# A helical minibinder against an aldehyde-activating protein

The surface this binder covers, on an aldehyde-activating protein from Emcibacteraceae, is a largely hydrophobic patch of strands bordered by loops and a proline-rich tail. The binder has 80 residues in three helices. Helix 3 lies across the patch, helix 1 runs along its border, and helix 2 approaches the tail.

Target sequence: MTNFTGSCMCGKASYHADTEALFTAHCHCQNCRKSSTTGHGSLILLPADALTVTGDLSRYSWTADSGHKITKHFCGTCGCLVYQENDALPEGRGIAVNLLDDPEVFAAQMVVYSSRALSWDQPATGIPAFPEMPPIPGA

Starting binder: DEEERRRRRRRRLINLAEKMMERFLEKMRERGGNGDGSEDERKAVRLMERLYKRMMRNAERMDDEVLTMAIISLYFMMQA

The two are predicted to dock like this:
Amino acid sequence: MTNFTGSCMCGKASYHADTEALFTAHCHCQNCRKSSTTGHGSLILLPADALTVTGDLSRYSWTADSGHKITKHFCGTCGCLVYQENDALPEGRGIAVNLLDDPEVFAAQMVVYSSRALSWDQPATGIPAFPEMPPIPGA
Amino acid sequence: DEEERRRRRRRRLINLAEKMMERFLEKMRERGGNGDGSEDERKAVRLMERLYKRMMRNAERMDDEVLTMAIISLYFMMQA
């Protein structure tokens, strides 16, 4: 069990959860770069039923190459990304790690799309990294 | 205890992987299953169906890191 609390820059949007994360990762794909507004996204995926979000949030949706709808939720006042959804997994919520009150609770389990990393934002070392997505195990 | 919590977490992750795969296959059938898609798309759907069935048969034997890798792969395949 881990406590995840965080708030946006202006303080009007916040999240809270006491849960075990479903997974954690860094992603260097273009959509994650654009959504996070830097060279990679960092994601903690939490069970949706464990996450409480408060505040006045705006949202924007797009369609991934798979056809699934991705929605980012951000503070309507200061613009900080708060969490995102993927309709392939409505049971999960991806919180923005940069809003954490204690950012050191985040530790990525792996890096995906590392081959799409930009020269000025190299993939993390010391954890598994995959050029694209990890293979889906057959066994 | 710790072992029961681990087993409950594993069951949750396996269930979520199954749901993601089913949702992926449904999207692919809509695009490729009506005859307008290329043969390559239809082959991809059949391949994913075989991989899904194989993954579900073996999920209980996967160690925790392999299971996590599979979940991450499915999630980001559907986000990119």

Binding was never measured, and both the structures and the effects described here are computed predictions. Each mutant is made from the template, meaning the best design so far, and compared with it. All replacements are in the binder.

## Helix 3 and its flanks

With the starting template as the baseline, I72Y sharply lowers predicted affinity. The isoleucine rests against the target's F23 and M110, whereas the tyrosine mutant cannot be placed on the target with confidence. A large ring with a polar hydroxyl probably does not fit this hydrophobic site, and I72 stays.

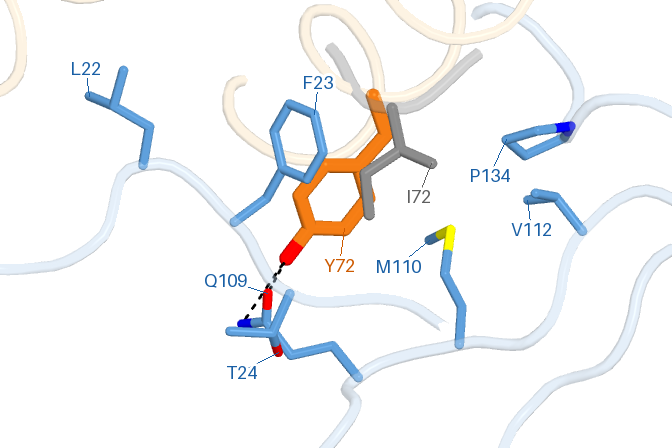
I72Y near target F23, M110 and V112, with the old side chain gray, the new one orange and target residues blue. In every panel, a dashed line is a polar contact in that particular model; the discussion ignores those that don't recur across predictions.

The K27R mutant, set against the template, is predicted to be an equivalent binder. Lysine lies against the target's G67 and H68. Arginine keeps the charge and the G67 contact, and losing H68 has no evident cost.

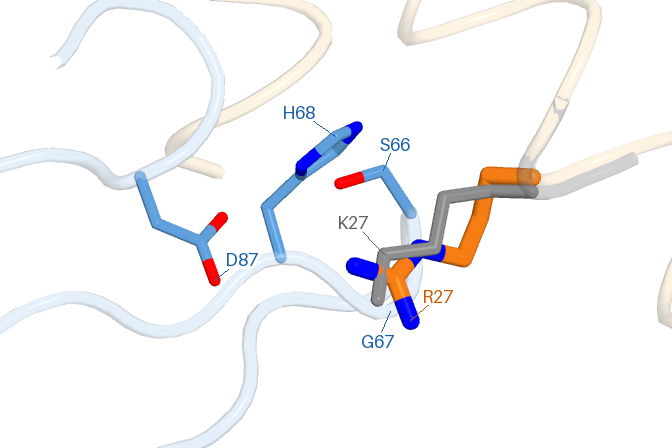
K27R beside target G67, H68 and D87.

When Q79A is introduced, modelled binding holds steady. Glutamine at the end of helix 3 leans on the target's I70, while alanine only grazes it and nearby residues. The longer side chain apparently contributes little.

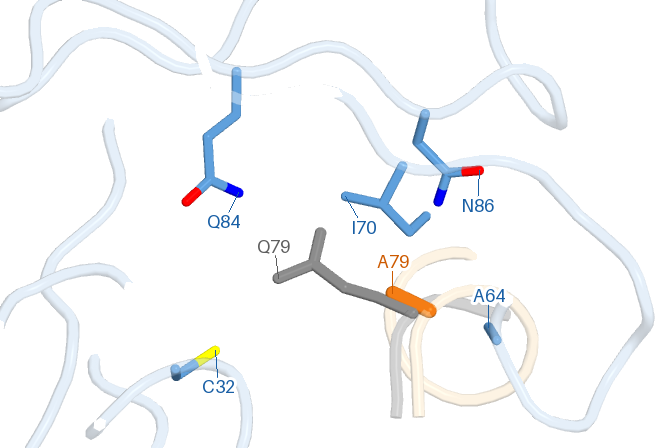
Q79A with target A64, I70 and N86.

L74I keeps predicted affinity at the template's level. Leucine hardly reaches the target's I136 and isoleucine makes no lasting contact, so this helix 3 position seems peripheral.

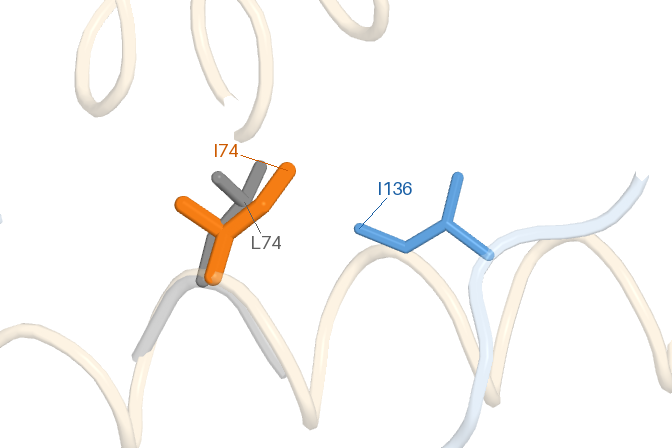
L74I and target I136.

The L13M mutant is expected to bind about as well as the template. Either hydrophobic side chain reaches from helix 1 to the target's L22. The starting design remains the template.

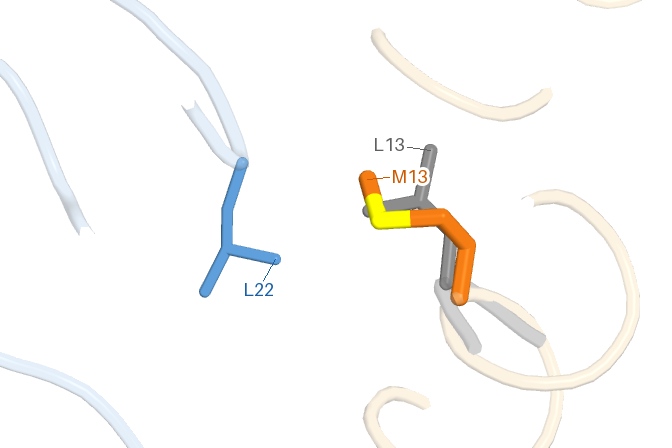
L13M and target L22.

## The binder's C-terminal end and its surroundings

When A80Q is introduced, predicted binding improves. The terminal alanine touches the target's C29 and Y113 and forms a backbone hydrogen bond with its D65. Glutamine preserves all of this and adds a hydrogen bond to the target's R116. The reach of its polar amide is a plausible source of the gain, and A80Q enters the template.

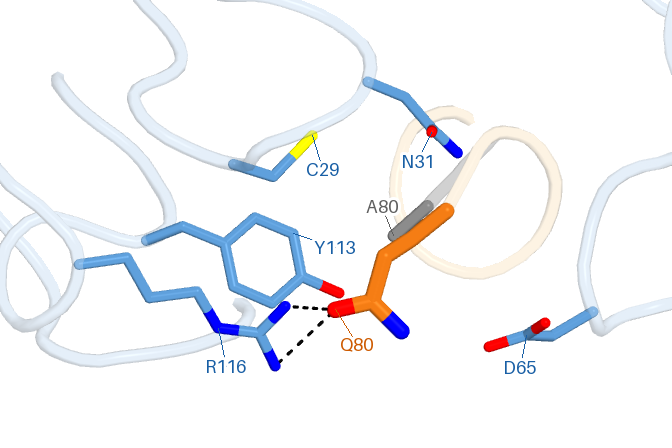
A80Q among target C29, D65, Y113 and R116.

With this new template as the baseline, M78F leaves computed affinity about the same. Both side chains lie against the target's H68 and A88, and the binder's backbone keeps its hydrogen bond to target S66. The site accepts a ring without rewarding it, so methionine stays.

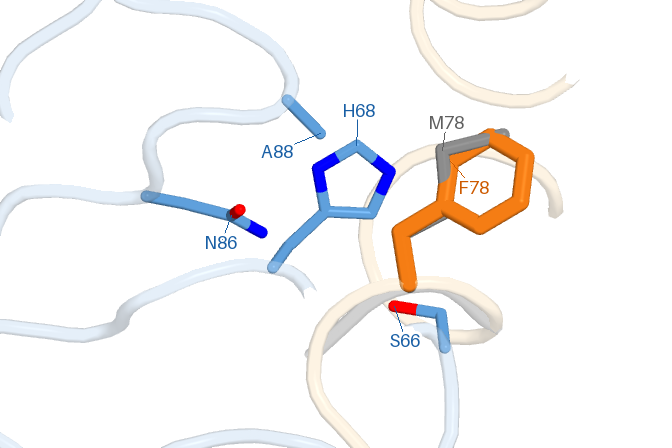
M78F near target S66, H68 and A88.

The F24N mutant, set against the template, is a stronger predicted binder. In helix 1, phenylalanine only brushes the target's H68, and asparagine is just as tenuously in touch with target S66 and H68, so these contacts do not explain the gain. Elsewhere, binder Q80 gains a backbone hydrogen bond with target S66 and binder I71 meets target F23, while binder R12 leaves target L22. Removing the ring may let helix 3 settle differently. F24N is carried forward.

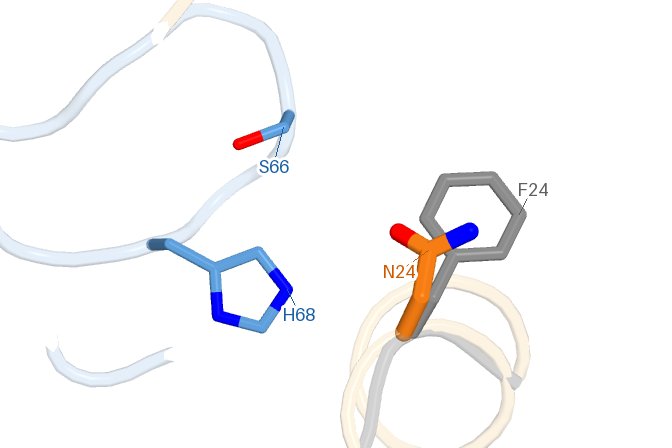
F24N beside target S66 and H68.

When F76M is introduced, modelled binding is essentially unchanged. Phenylalanine spans the target's strand residues F23, A25, C27, L43 and V112, of which methionine retains only V112. The contacts do not explain this tolerance, although a flexible hydrophobic chain may fill enough of the space. F76 stays.

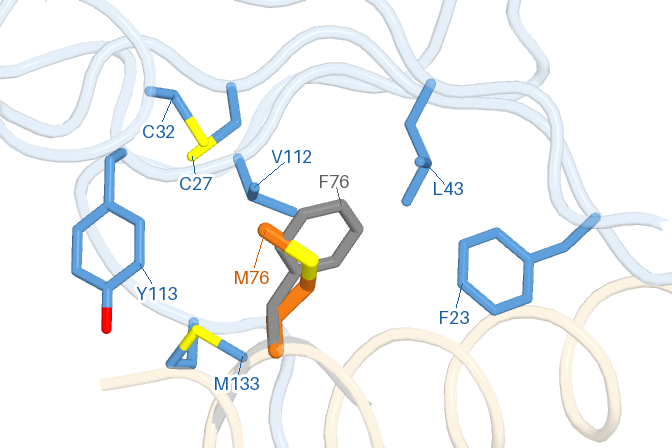
F76M with target F23, C27, L43 and V112.

## The bordering loops and the proline-rich tail

Relative to the template, R9M+M20L+M78F lowers predicted affinity. In helix 1, R9 forms a salt bridge with the target's E20 and hydrogen bonds to the backbone of its A21 and L22, while methionine merely touches E20. Leucine at position 20 keeps the contact with target L89 and adds A88, and F78 adds packing against target S66. Meanwhile, binder Q80 loses its backbone bond to S66, and binder R54 leaves target G138. The loss cannot be assigned to any one replacement, and the set is dropped.

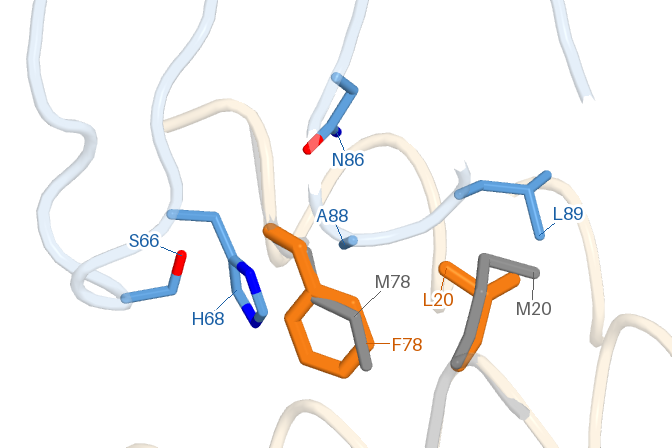
M78F and M20L with target S66, H68, A88 and L89.

The M78F mutant alone, set against the same template, is an equivalent binder in the prediction. The contacts with target S66, H68 and A88 persist. This suggests that the preceding loss involves R9M, M20L or an interaction among the replacements.

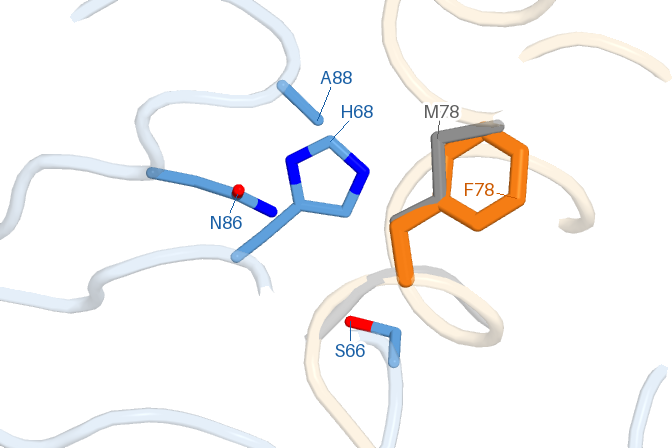
M78F beside target S66, H68, N86 and A88.

When R9M+V66E+S73A is introduced, predicted binding improves. M9 again gives up arginine's polar bonds while touching target E20. In helix 3, E66 lies against the target's P137 as valine did. A73 rests on target P134, which serine only skims in the template, and binder M69 gains contact with target P135. Alanine favors helices and suits a nonpolar proline ring, but no mutant isolates its contribution. All three replacements enter the template.

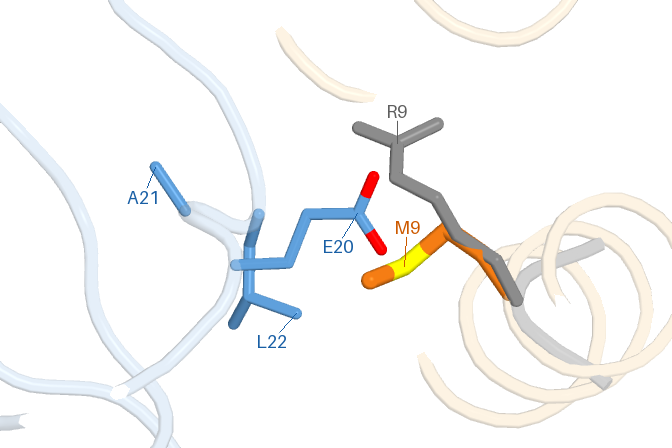
R9M near target E20, A21 and L22.

On this updated template, M78F again keeps computed affinity at baseline. Its own contacts are those of methionine. Binder K27 gains a salt bridge with target D87 as binder R54 loses touch with the target's tail, and the replacement is not kept.

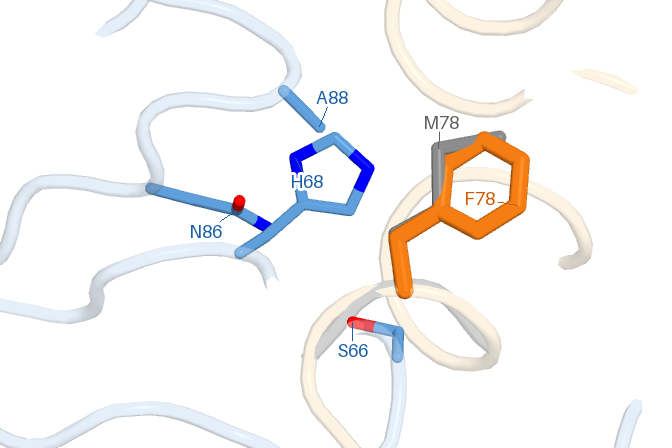
M78F among target S66, H68, N86 and A88.

## The central patch and its rim

The M77Y mutant is predicted to match the template. Methionine in helix 3 contacts the target's M133, whereas tyrosine only grazes M133 and S66. New contacts elsewhere, including a hydrogen bond from binder N24 to target H68, may compensate. M77 stays.

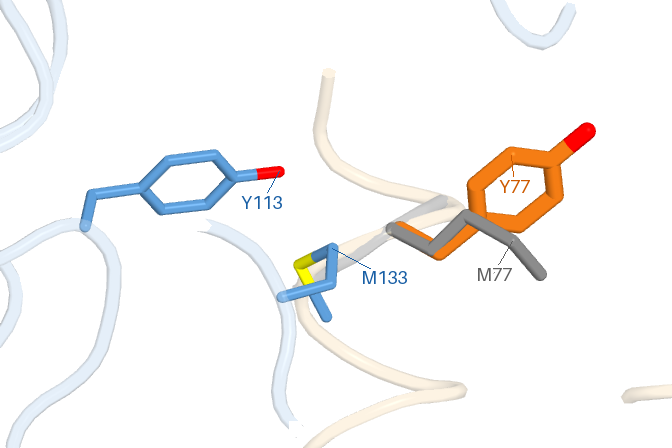
M77Y with target Y113 and M133.

When M55H+T68R+F76M is introduced, modelled binding holds steady. In helix 2, H55 keeps methionine's contact with target I136 and adds a hydrogen bond to the backbone of target P137. Where threonine scarcely reaches target Q109, R68 lies against it and forms a salt bridge with target E20. M76 retains the target's C27 and V112 and adds M133, but loses F23, A25 and L43. The added polar bonds bring no net gain in this combination, and the set is not kept.

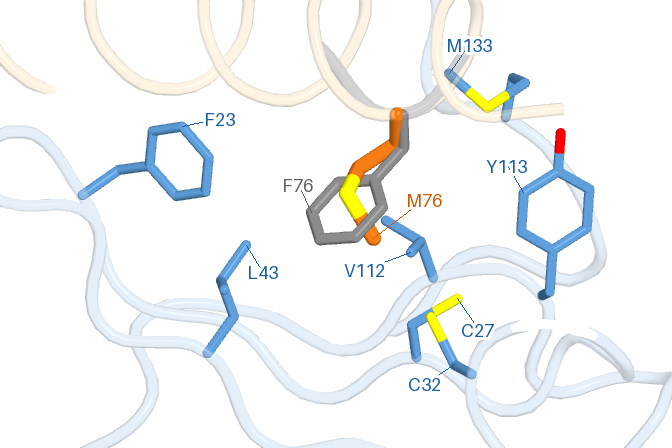
F76M near target F23, C27, V112 and M133.

With the template as the baseline, R31L leaves expected affinity level. In the starting design, this helix 1 arginine bonds to the backbone of target D65 and S66, but in the template it only brushes that loop, as does leucine. There seems to be little to lose, and R31 stays.

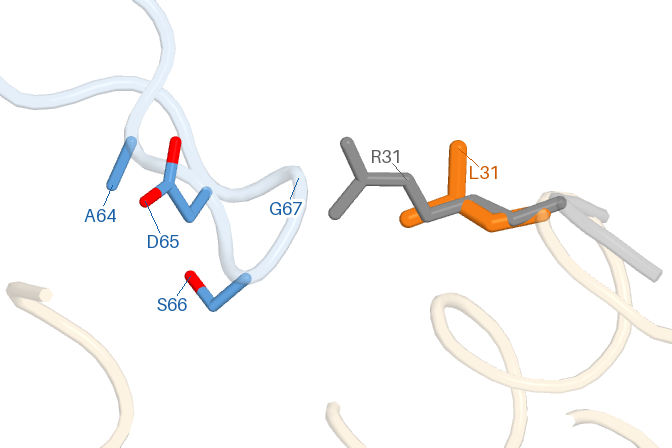
R31L beside target D65, S66 and G67.

The I72A mutant, set against the template, is predicted to bind equally well. Alanine still touches the target's F23 and M110. Binder Q79 gains a hydrogen bond to target Q84, while several contacts with the tip of the target's tail lapse. Together with I72Y, this suggests that the site tolerates a smaller side chain much more readily than a larger one. The template keeps I72.

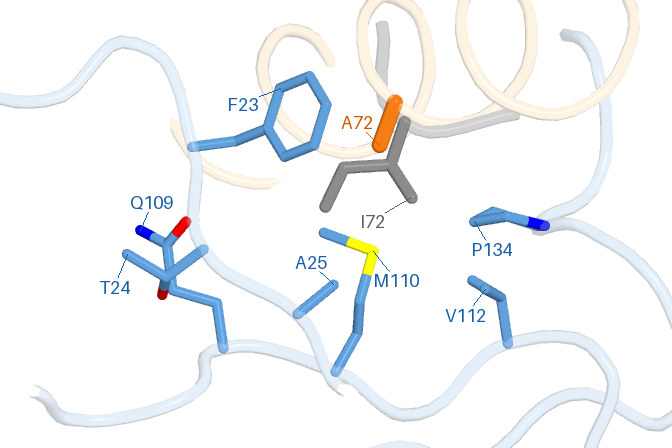
I72A among target F23, M110 and V112.

## The whole interface

The best design carries R9M+F24N+V66E+S73A+A80Q. It is predicted to bind far better than the starting design, and its interface is modelled with confidence.

Final binder: DEEERRRRMRRRLINLAEKMMERNLEKMRERGGNGDGSEDERKAVRLMERLYKRMMRNAERMDDEELTMAIIALYFMMQQ

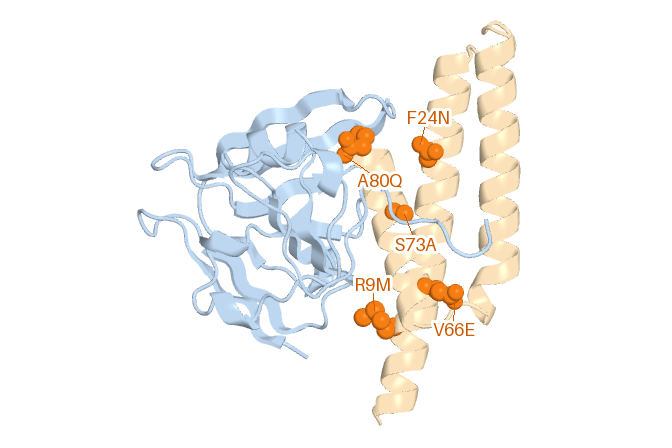
The final complex, with the target pale blue, the binder pale orange and side chains that differ from the start as orange spheres.

The predictions favor a hydrophobic face on helix 3. Binder I71, I72, Y75 and F76 gather around the target's F23, while binder M69, A73 and M77 meet its tail. Position 72 accepts isoleucine or alanine, and positions 76 and 78 accept phenylalanine or methionine. On helix 1, L13, L16 and M20 cover the target's L22 and L89, and binder K19 and R23 pair with target E91. Several of these, including binder Y75 and R23, are never replaced, so their importance is inferred from contacts alone.

At the edges, the predictions favor glutamine over alanine at position 80, although its hydrogen bond to target R116 is absent from the final model, and asparagine over phenylalanine at position 24. Binder M9, E66 and A73 are favored as a set. The predictions argue against the combination R9M+M20L+M78F and, most strongly, against a bulky tyrosine at position 72.